The starting design is a nanobody that sits against its target, a VapC family toxin from a Chitinophagaceae type II toxin-antitoxin system, using all three CDR loops and part of its framework. Every structure and binding effect described here is inferred by computation, not measured.

Target: MVNRYLLDTNIIIARFDESLPEKGKNFLDKIGSELSVITRIELLGWGSLTVETYIRMTDFVNDSIVYLLTESITRKAIDLRQTFKRLKTPDAIIAATAIEHGLALVTRNLDDFKQIPGLTIIKPFDLN

Starting design: EVQLVESGGGLVQAGGSLRLSCVASGITLSDFYMAWYRQPPGNERDWVATIYDDRTFYADSVKGRFTVSRDNAKNTLYLQMNSLEPEDTATYYCWDFPRDIWGQGTLVTVSS

Modelled complex:
């Protein structure tokens, strides 16, 4: 039973721009929001954010569980990067966070993560 | 006034190529989270590609055929579309996340 989901940055942004298909929107509306610290940084770290966008993203993050970069996540991310040479550090930390906390990763891009054993992936754009 | 303007759309035969441009006016694109979306006739807008720093992401349907890139000196986002198929027919939009702005769109028609 997987009741908990880790959201990545681009799926959150797709929800806010209203382009996500209706079934994907409905899925995201029904689940709790859990984030890697990487996702928090990526959502809020833009120097060009308007005040309106910053407030919207801050409210979303404040309503979310945010997982810090712990030693266990760090070690897992290191192992993933050693195993998957094309996996960049932010994605390794996101995948490691999902694996170490038993979360399914919700993303719009399967190819970055599909090779990683033990990682369940949900693509809201492909839900029927 | 801040605007994104797409160009480069048109009619192309299946198997052909097009390069779309998205030029920002009224702002400097210095920290990018930008995306291309497309809206096929009579359908909902679909995500196509995202660029974030040097990271790029692609919908499965365009992976290997489309490439998103940017040229900061020209304040421009590009979408290189190769091996076009009739299913790629759509109005293509660019979007800037930090400012939450959209372009007006450029129509791509791929004939069989």
């Amino acid at each position: 039973m997987v009741n908990r989901y880790l959201l990545d940055t681009n799926i959150i942004i797709a929800r806010f721009d209203e382009s996500l298909p209706e079934k994907g929107k409905n899925f995201l509306d029904k689940i709790g929001s859990e984030l890697s610290v990487i996702t928090r940084i990526e959502l809020l770290g833009w120097g060009s954010l308007t005040v309106e966008t910053y407030i919207r993203m801050t409210d979303f993050v404040n309503d979310s569980i945010v997982y810090l970069l712990t030693e266990s996540i760090t070690r897992k991310a290191i192992d993933l990067r050693q195993t998957f040479k094309r996996l960049k550090t932010p994605d390794a930390i996101i995948a490691a966070t999902a694996i170490e906390h038993g979360l399914a990763l919700v993303t719009r891009n399967l190819d970055d993560f599909k090779q990683i054993p033990g990682l369940t992936i949900i693509k809201p754009f492909d839900l029927n | 006034e801040v605007q994104l303007v797409e160009s480069g759309g048109g009619l192309v035969q299946a198997g052909g190529s097009l390069r779309l441009s998205c030029v920002a006016s009224g702002i400097t694109l210095s920290d990018f989270y930008m995306a291309w979306y497309r809206q096929p006739p009579g359908n909902e807008r679909d995500w196509v590609a995202t660029i974030y720093d040097d990271r790029t992401f692609y919908a499965d349907s365009v992976k290997g055929r489309f490439t998103v890139s940017r040229d900061n000196a020209k304040n421009t986002l590009y979408l290189q579309m190769n091996s076009l198929e009739p299913e790629d027919t759509a109005t293509y939009y660019c979007w800037d996340f930090p400012r939450d702005i959209w372009g007006q769109g450029t129509l791509v028609t791929v004939s069989s």

Numbering runs sequentially along each chain, without an antibody scheme. The binder's Tyr33 and Phe97 meet a hydrophobic patch around target Ile13 and Trp46, while its Arg55 pairs with target Glu42 and Asp91. From the framework, Tyr37 and Trp47 both reach target Arg108.

Round 1 combines T50Y in CDR2 with W95Y in CDR3. Thr50 only grazes target Arg108, while Trp95 rests on target Ile13 and Asp17. Predicted binding is reduced, and no reliable pose emerges. Crowding at position 50 or a smaller ring at 95 could be responsible.

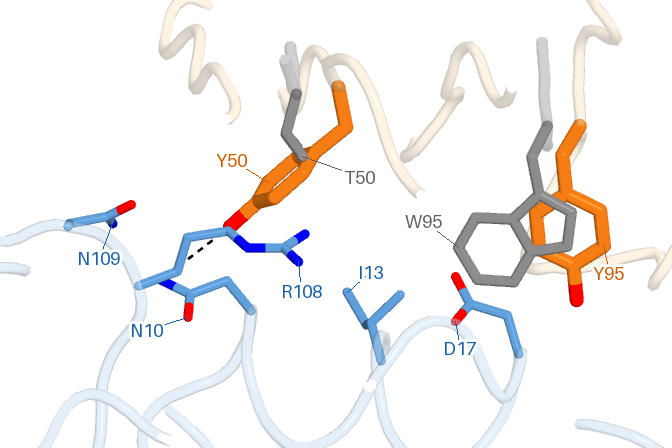
T50Y and W95Y, with old side chains in gray, new ones in orange, and target Asn10, Ile13, Asp17, Arg108 and Asn109 in blue. Each close-up shows one of several predicted models, with close polar atoms joined by dashes; a bond that most other predictions lack is treated as absent in the text.

Round 2 pairs Y52S in CDR2 with F97I in CDR3. Both original rings touch target Trp46, and Phe97 also contacts target Ile13, Leu49, Thr53 and Met57. The variant is expected to be a weaker binder and cannot be placed with confidence. Lost aromatic packing is a plausible cause, at either position or both.

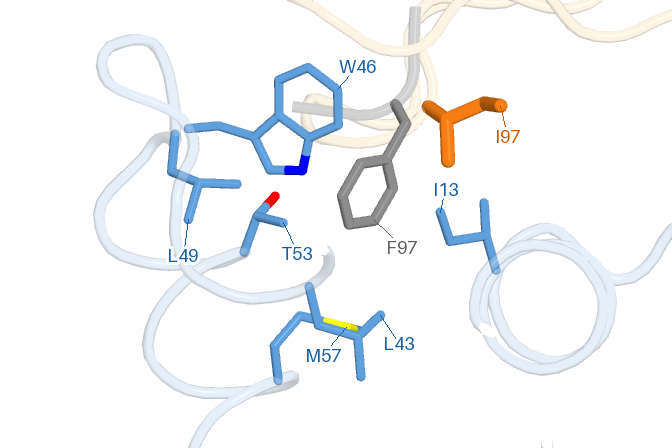
F97I laid onto the earlier pose, among target Ile13, Leu43, Trp46, Leu49, Thr53 and Met57.

Round 3 makes F32Y in CDR1, where Phe32 brushes target Trp46. The mutation is predicted to be harmless but is not retained. Tyr32 packs more fully on that tryptophan, a gain perhaps offset by lost CDR3 contacts with target Thr50 and Arg56.

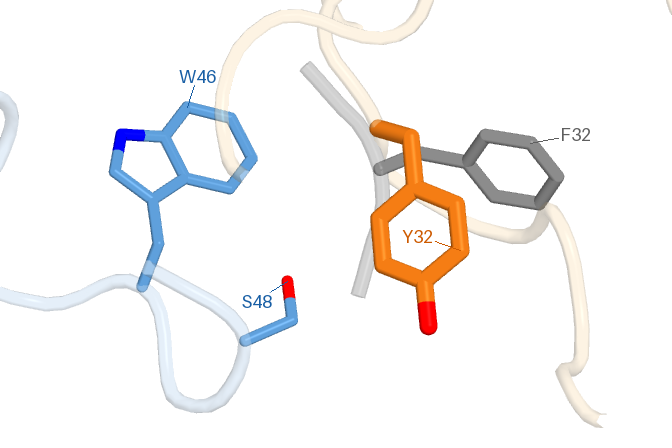
F32Y beside target Trp46 and Ser48.

Round 4 tries Y58S, at a CDR2 position with no lasting target contact. Predicted binding is essentially unchanged, so the starting design remains the incumbent. Some contacts shift elsewhere, but serine does not engage the target either, which probably explains the tolerance.

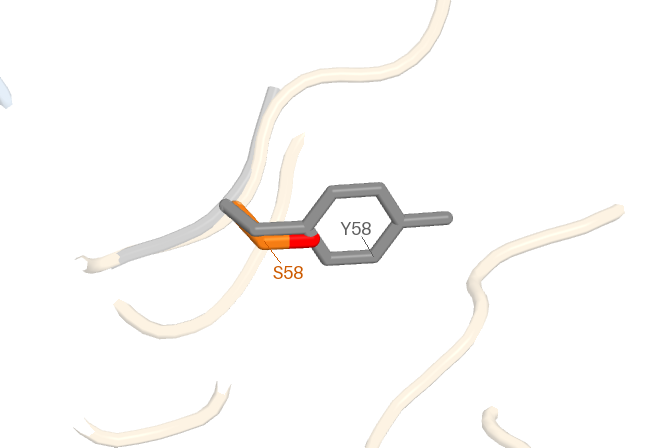
Y58S, with the old binder laid onto the new pose and no target residue close enough to draw.

Round 5 brings two CDR2 mutations, D53Y and F57T. Asp53 has no steady partner, and Phe57 lies against target Asn109. The pair is computed to be favorable, and this variant becomes the incumbent. Tyr53 packs against target Glu42 and Trp46, while Thr57 hydrogen-bonds to target Asn109. Nearby, binder Tyr52 moves from target Trp46 to Thr9, and binder Asp54 reaches target Lys88. Replacing an acid near a glutamate with a ring may help, as may giving the asparagine a polar partner, but neither mutation is tested alone.

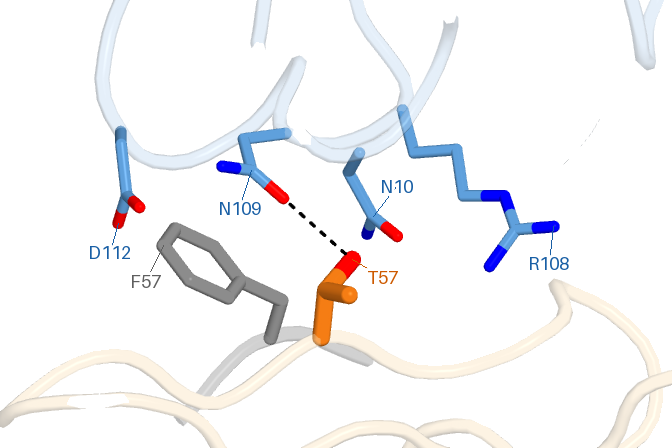
F57T near target Asn10, Arg108, Asn109 and Asp112.

Round 6 introduces R99H in CDR3, where Arg99 touches and hydrogen-bonds to target Ser48. The change is computed to be neutral, and arginine stays. Histidine keeps both interactions. Elsewhere, gains and losses seem to balance: binder Tyr33 bonds to target Asp17 and Arg108 but leaves Trp46, and binder Asp54 loses contacts with target Lys88.

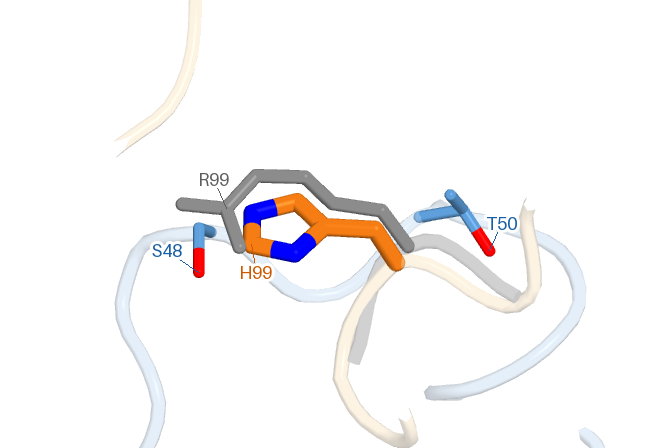
R99H beside target Ser48 and Thr50.

Round 7 joins T50D to F97Y. Thr50 lies at the edge of target Arg108, and Phe97 sits in the hydrophobic patch. Together they are predicted to be very harmful, leaving no trustworthy pose. Burying a hydroxyl among nonpolar side chains could be costly, though the new acid may also contribute.

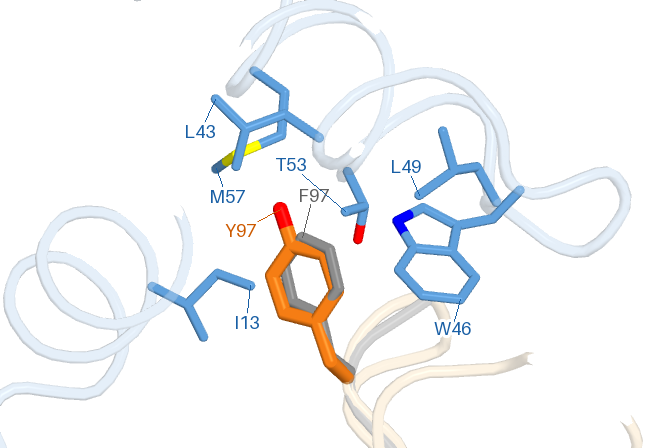
F97Y laid onto the earlier pose, among target Ile13, Leu43, Trp46, Leu49, Thr53 and Met57.

Round 8 tests Y33R in CDR1, replacing a ring that covers target Ile13 and Trp46. Predicted binding is sharply reduced, and the binder's placement becomes uncertain. A flexible, charged side chain is presumably a poor match for this nonpolar surface.

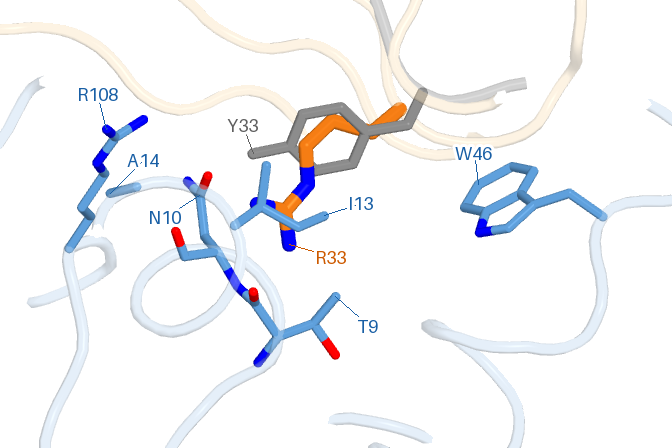
Y33R laid onto the earlier pose, near target Thr9, Asn10, Ile13, Ala14, Trp46 and Arg108.

Round 9 makes R99K, again changing the partner of target Ser48. The swap is predicted to be harmless, without displacing the incumbent. Lysine bonds to that serine's backbone and touches target Ser48 and Thr50, so one long cation apparently substitutes for another.

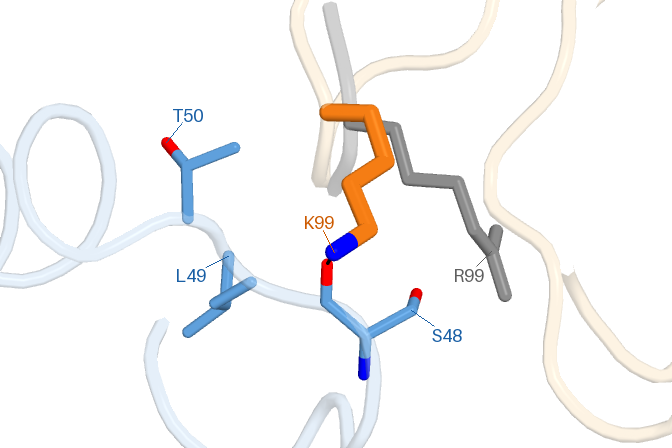
R99K alongside target Ser48, Leu49 and Thr50.

Round 10 applies D54Y in CDR2. Asp54 meets target Lys88 through packing, a salt bridge and a backbone hydrogen bond. This variant is expected to be a much stronger binder and takes over as the incumbent. Tyr54 lies across target Lys88, Pro90 and Asp91, hydrogen-bonding to the aspartate's backbone and side chain. The broader contact, with one less negative charge near that acid, probably outweighs the lost salt bridge.

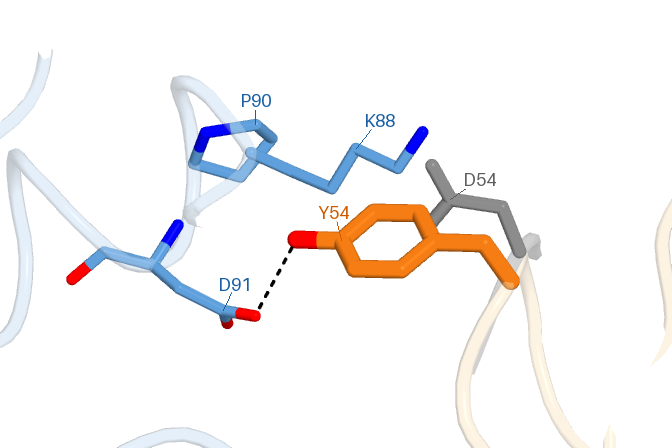
D54Y beside target Lys88, Pro90 and Asp91.

Round 11 combines F32K in CDR1 with R55Y in CDR2. Phe32 lightly touches target Trp46, while Arg55 forms salt bridges with target Glu42 and Asp91. The combination is computed to be strongly unfavorable, with no dependable pose. Losing the salt bridges is a likely cause, although the lysine's share is unknown.

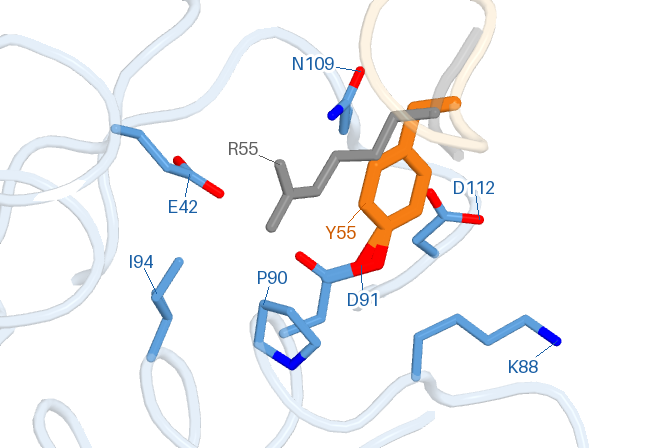
R55Y among target Glu42, Lys88, Pro90, Asp91, Ile94, Asn109 and Asp112.

Round 12 tries T56K in CDR2, where Thr56 just reaches target Asn109. Predicted binding is about the same, and the incumbent stands. The lysine finds no steady partner, suggesting that this position contributes little.

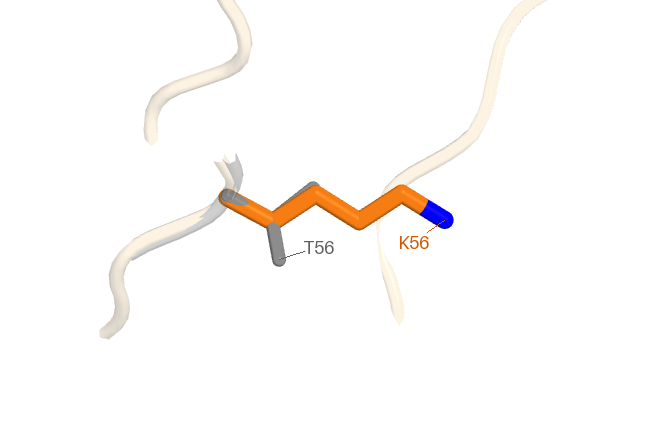
T56K, with no target residue near enough to draw.

Round 13 makes F97V alone, removing the ring that contacts target Ile13, Trp46, Leu49, Thr53 and Met57. A far weaker binder is expected, and no convincing pose is found. Valine is hydrophobic but probably too short to span the patch, a reading consistent with the earlier isoleucine variant.

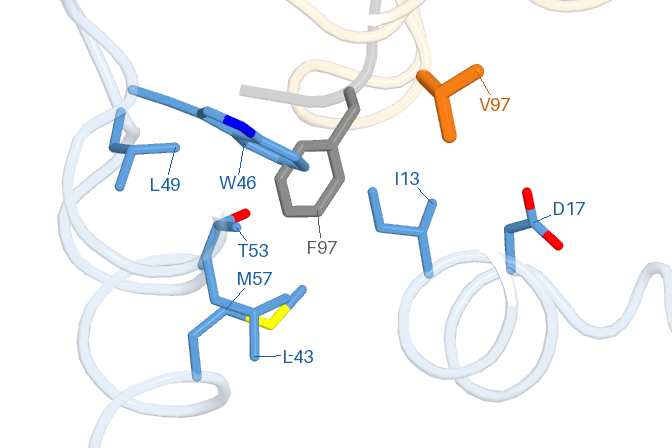
F97V among target Ile13, Asp17, Leu43, Trp46, Leu49, Thr53 and Met57.

Round 14 tests Y33S, with Tyr33 now resting on target Asn10, Ile13 and Trp46. The mutation is predicted to be very harmful. Serine keeps only the tryptophan contact, and binder Thr57, Phe97 and Arg99 also lose interactions. Taken with the arginine variant, this suggests that the site needs a broad ring.

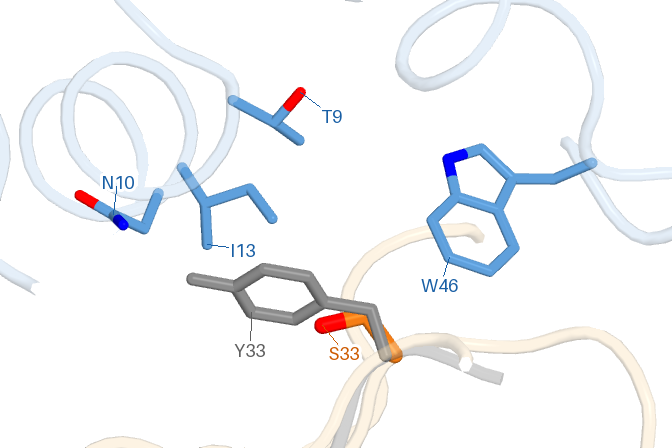
Y33S near target Thr9, Asn10, Ile13 and Trp46.

Round 15 repeats R99H, now with Tyr54 in the binder. Arg99 still touches and hydrogen-bonds to target Ser48. Predicted binding is improved, and the mutation joins the incumbent. His99 bonds to both the backbone and side chain of that serine and packs against target Leu49, while binder Pro98 gains a backbone bond to target Thr53. Since the same mutation is neutral in round 6, Tyr54 may seat the binder in a way that lets histidine fit more closely.

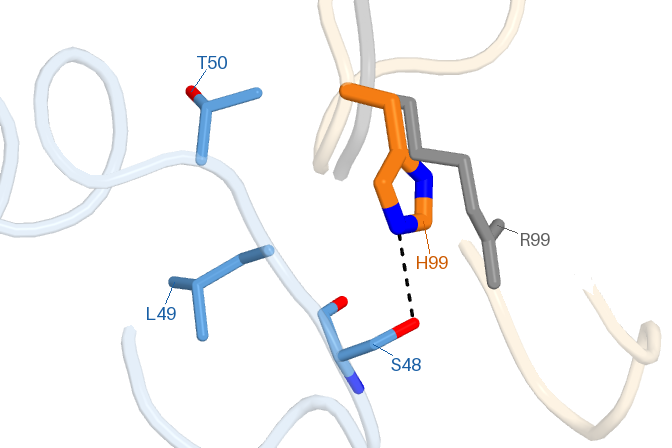
R99H alongside target Ser48, Leu49 and Thr50.

Round 16 takes R55Y by itself, replacing the partner of target Glu42 and Asp91. It is computed to be highly unfavorable. Tyrosine hydrogen-bonds to target Asp91 and Asp112 and touches Asn109, but the salt bridges vanish, and binder Tyr33, Tyr37 and Trp47 lose packing contacts. Neutral hydrogen bonds apparently cannot replace a positive charge between these acids.

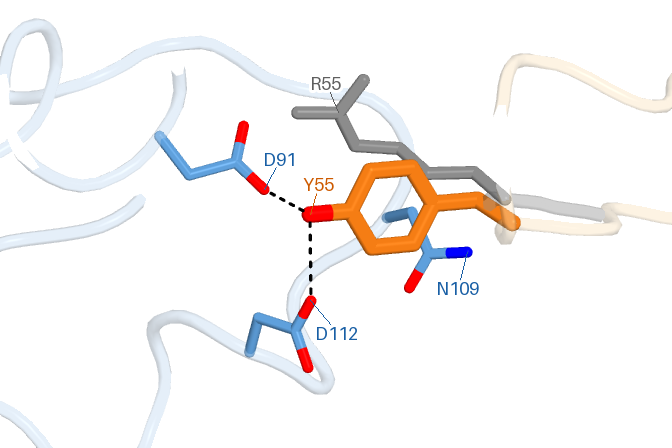
R55Y near target Asp91, Asn109 and Asp112, with the old binder laid onto the new pose.

Round 17 makes Y54R, where Tyr54 covers target Lys88, Pro90 and Asp91 and bonds to the aspartate. Predicted binding is greatly reduced, with no reliable pose. Arginine probably sacrifices the ring's packing and may be repelled by the target lysine.

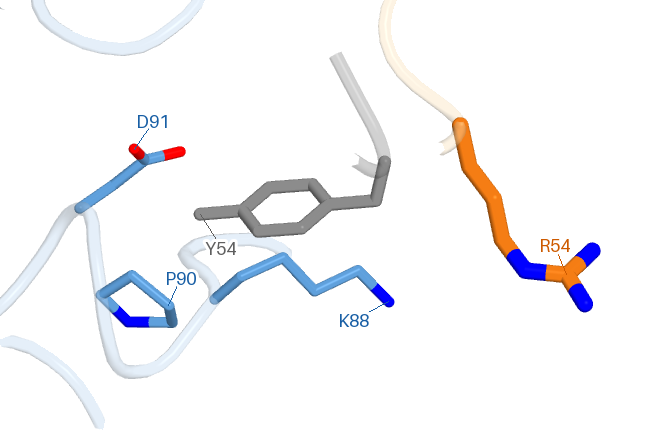
Y54R beside target Lys88, Pro90 and Asp91.

The best design overall is the incumbent from round 15, which carries D53Y, D54Y, F57T and R99H. Its interface is modelled with confidence, and it is expected to be a much stronger binder than the starting design.

Final design: EVQLVESGGGLVQAGGSLRLSCVASGITLSDFYMAWYRQPPGNERDWVATIYYYRTTYADSVKGRFTVSRDNAKNTLYLQMNSLEPEDTATYYCWDFPHDIWGQGTLVTVSS

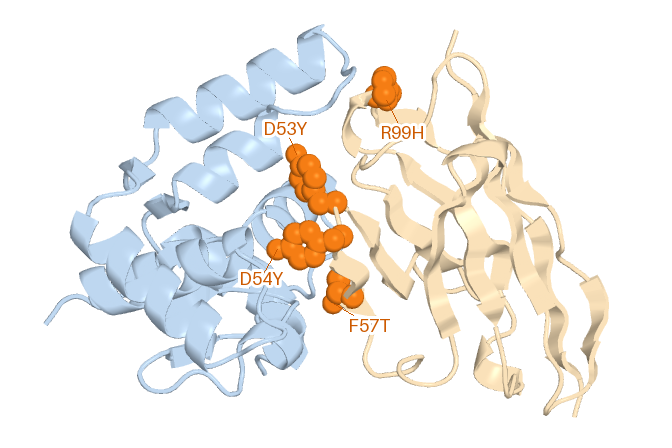
The final complex, with the target in pale blue, the binder in pale orange and side chains that differ from the start as orange spheres.

For this target, the predictions favor aromatic rings on the hydrophobic patch around its Ile13 and Trp46, supplied by binder Tyr33 and Phe97. They also favor a positive charge, binder Arg55, between target Glu42 and Asp91, with binder Tyr54 beside it covering target Lys88 and Pro90. Binder Tyr53 and Thr57 are supported as a pair, and His99 is favored against target Ser48 once binder Tyr54 is present.

Binder positions 56 and 58 appear tolerant of the substitutions tried, whereas positions 50, 52 and 95 change only in unfavorable pairs, leaving their individual needs unresolved. The predictions argue against shrinking the side chains at binder positions 33 and 97, placing a charge at 33 or 54, or trading the arginine at 55 for a neutral ring.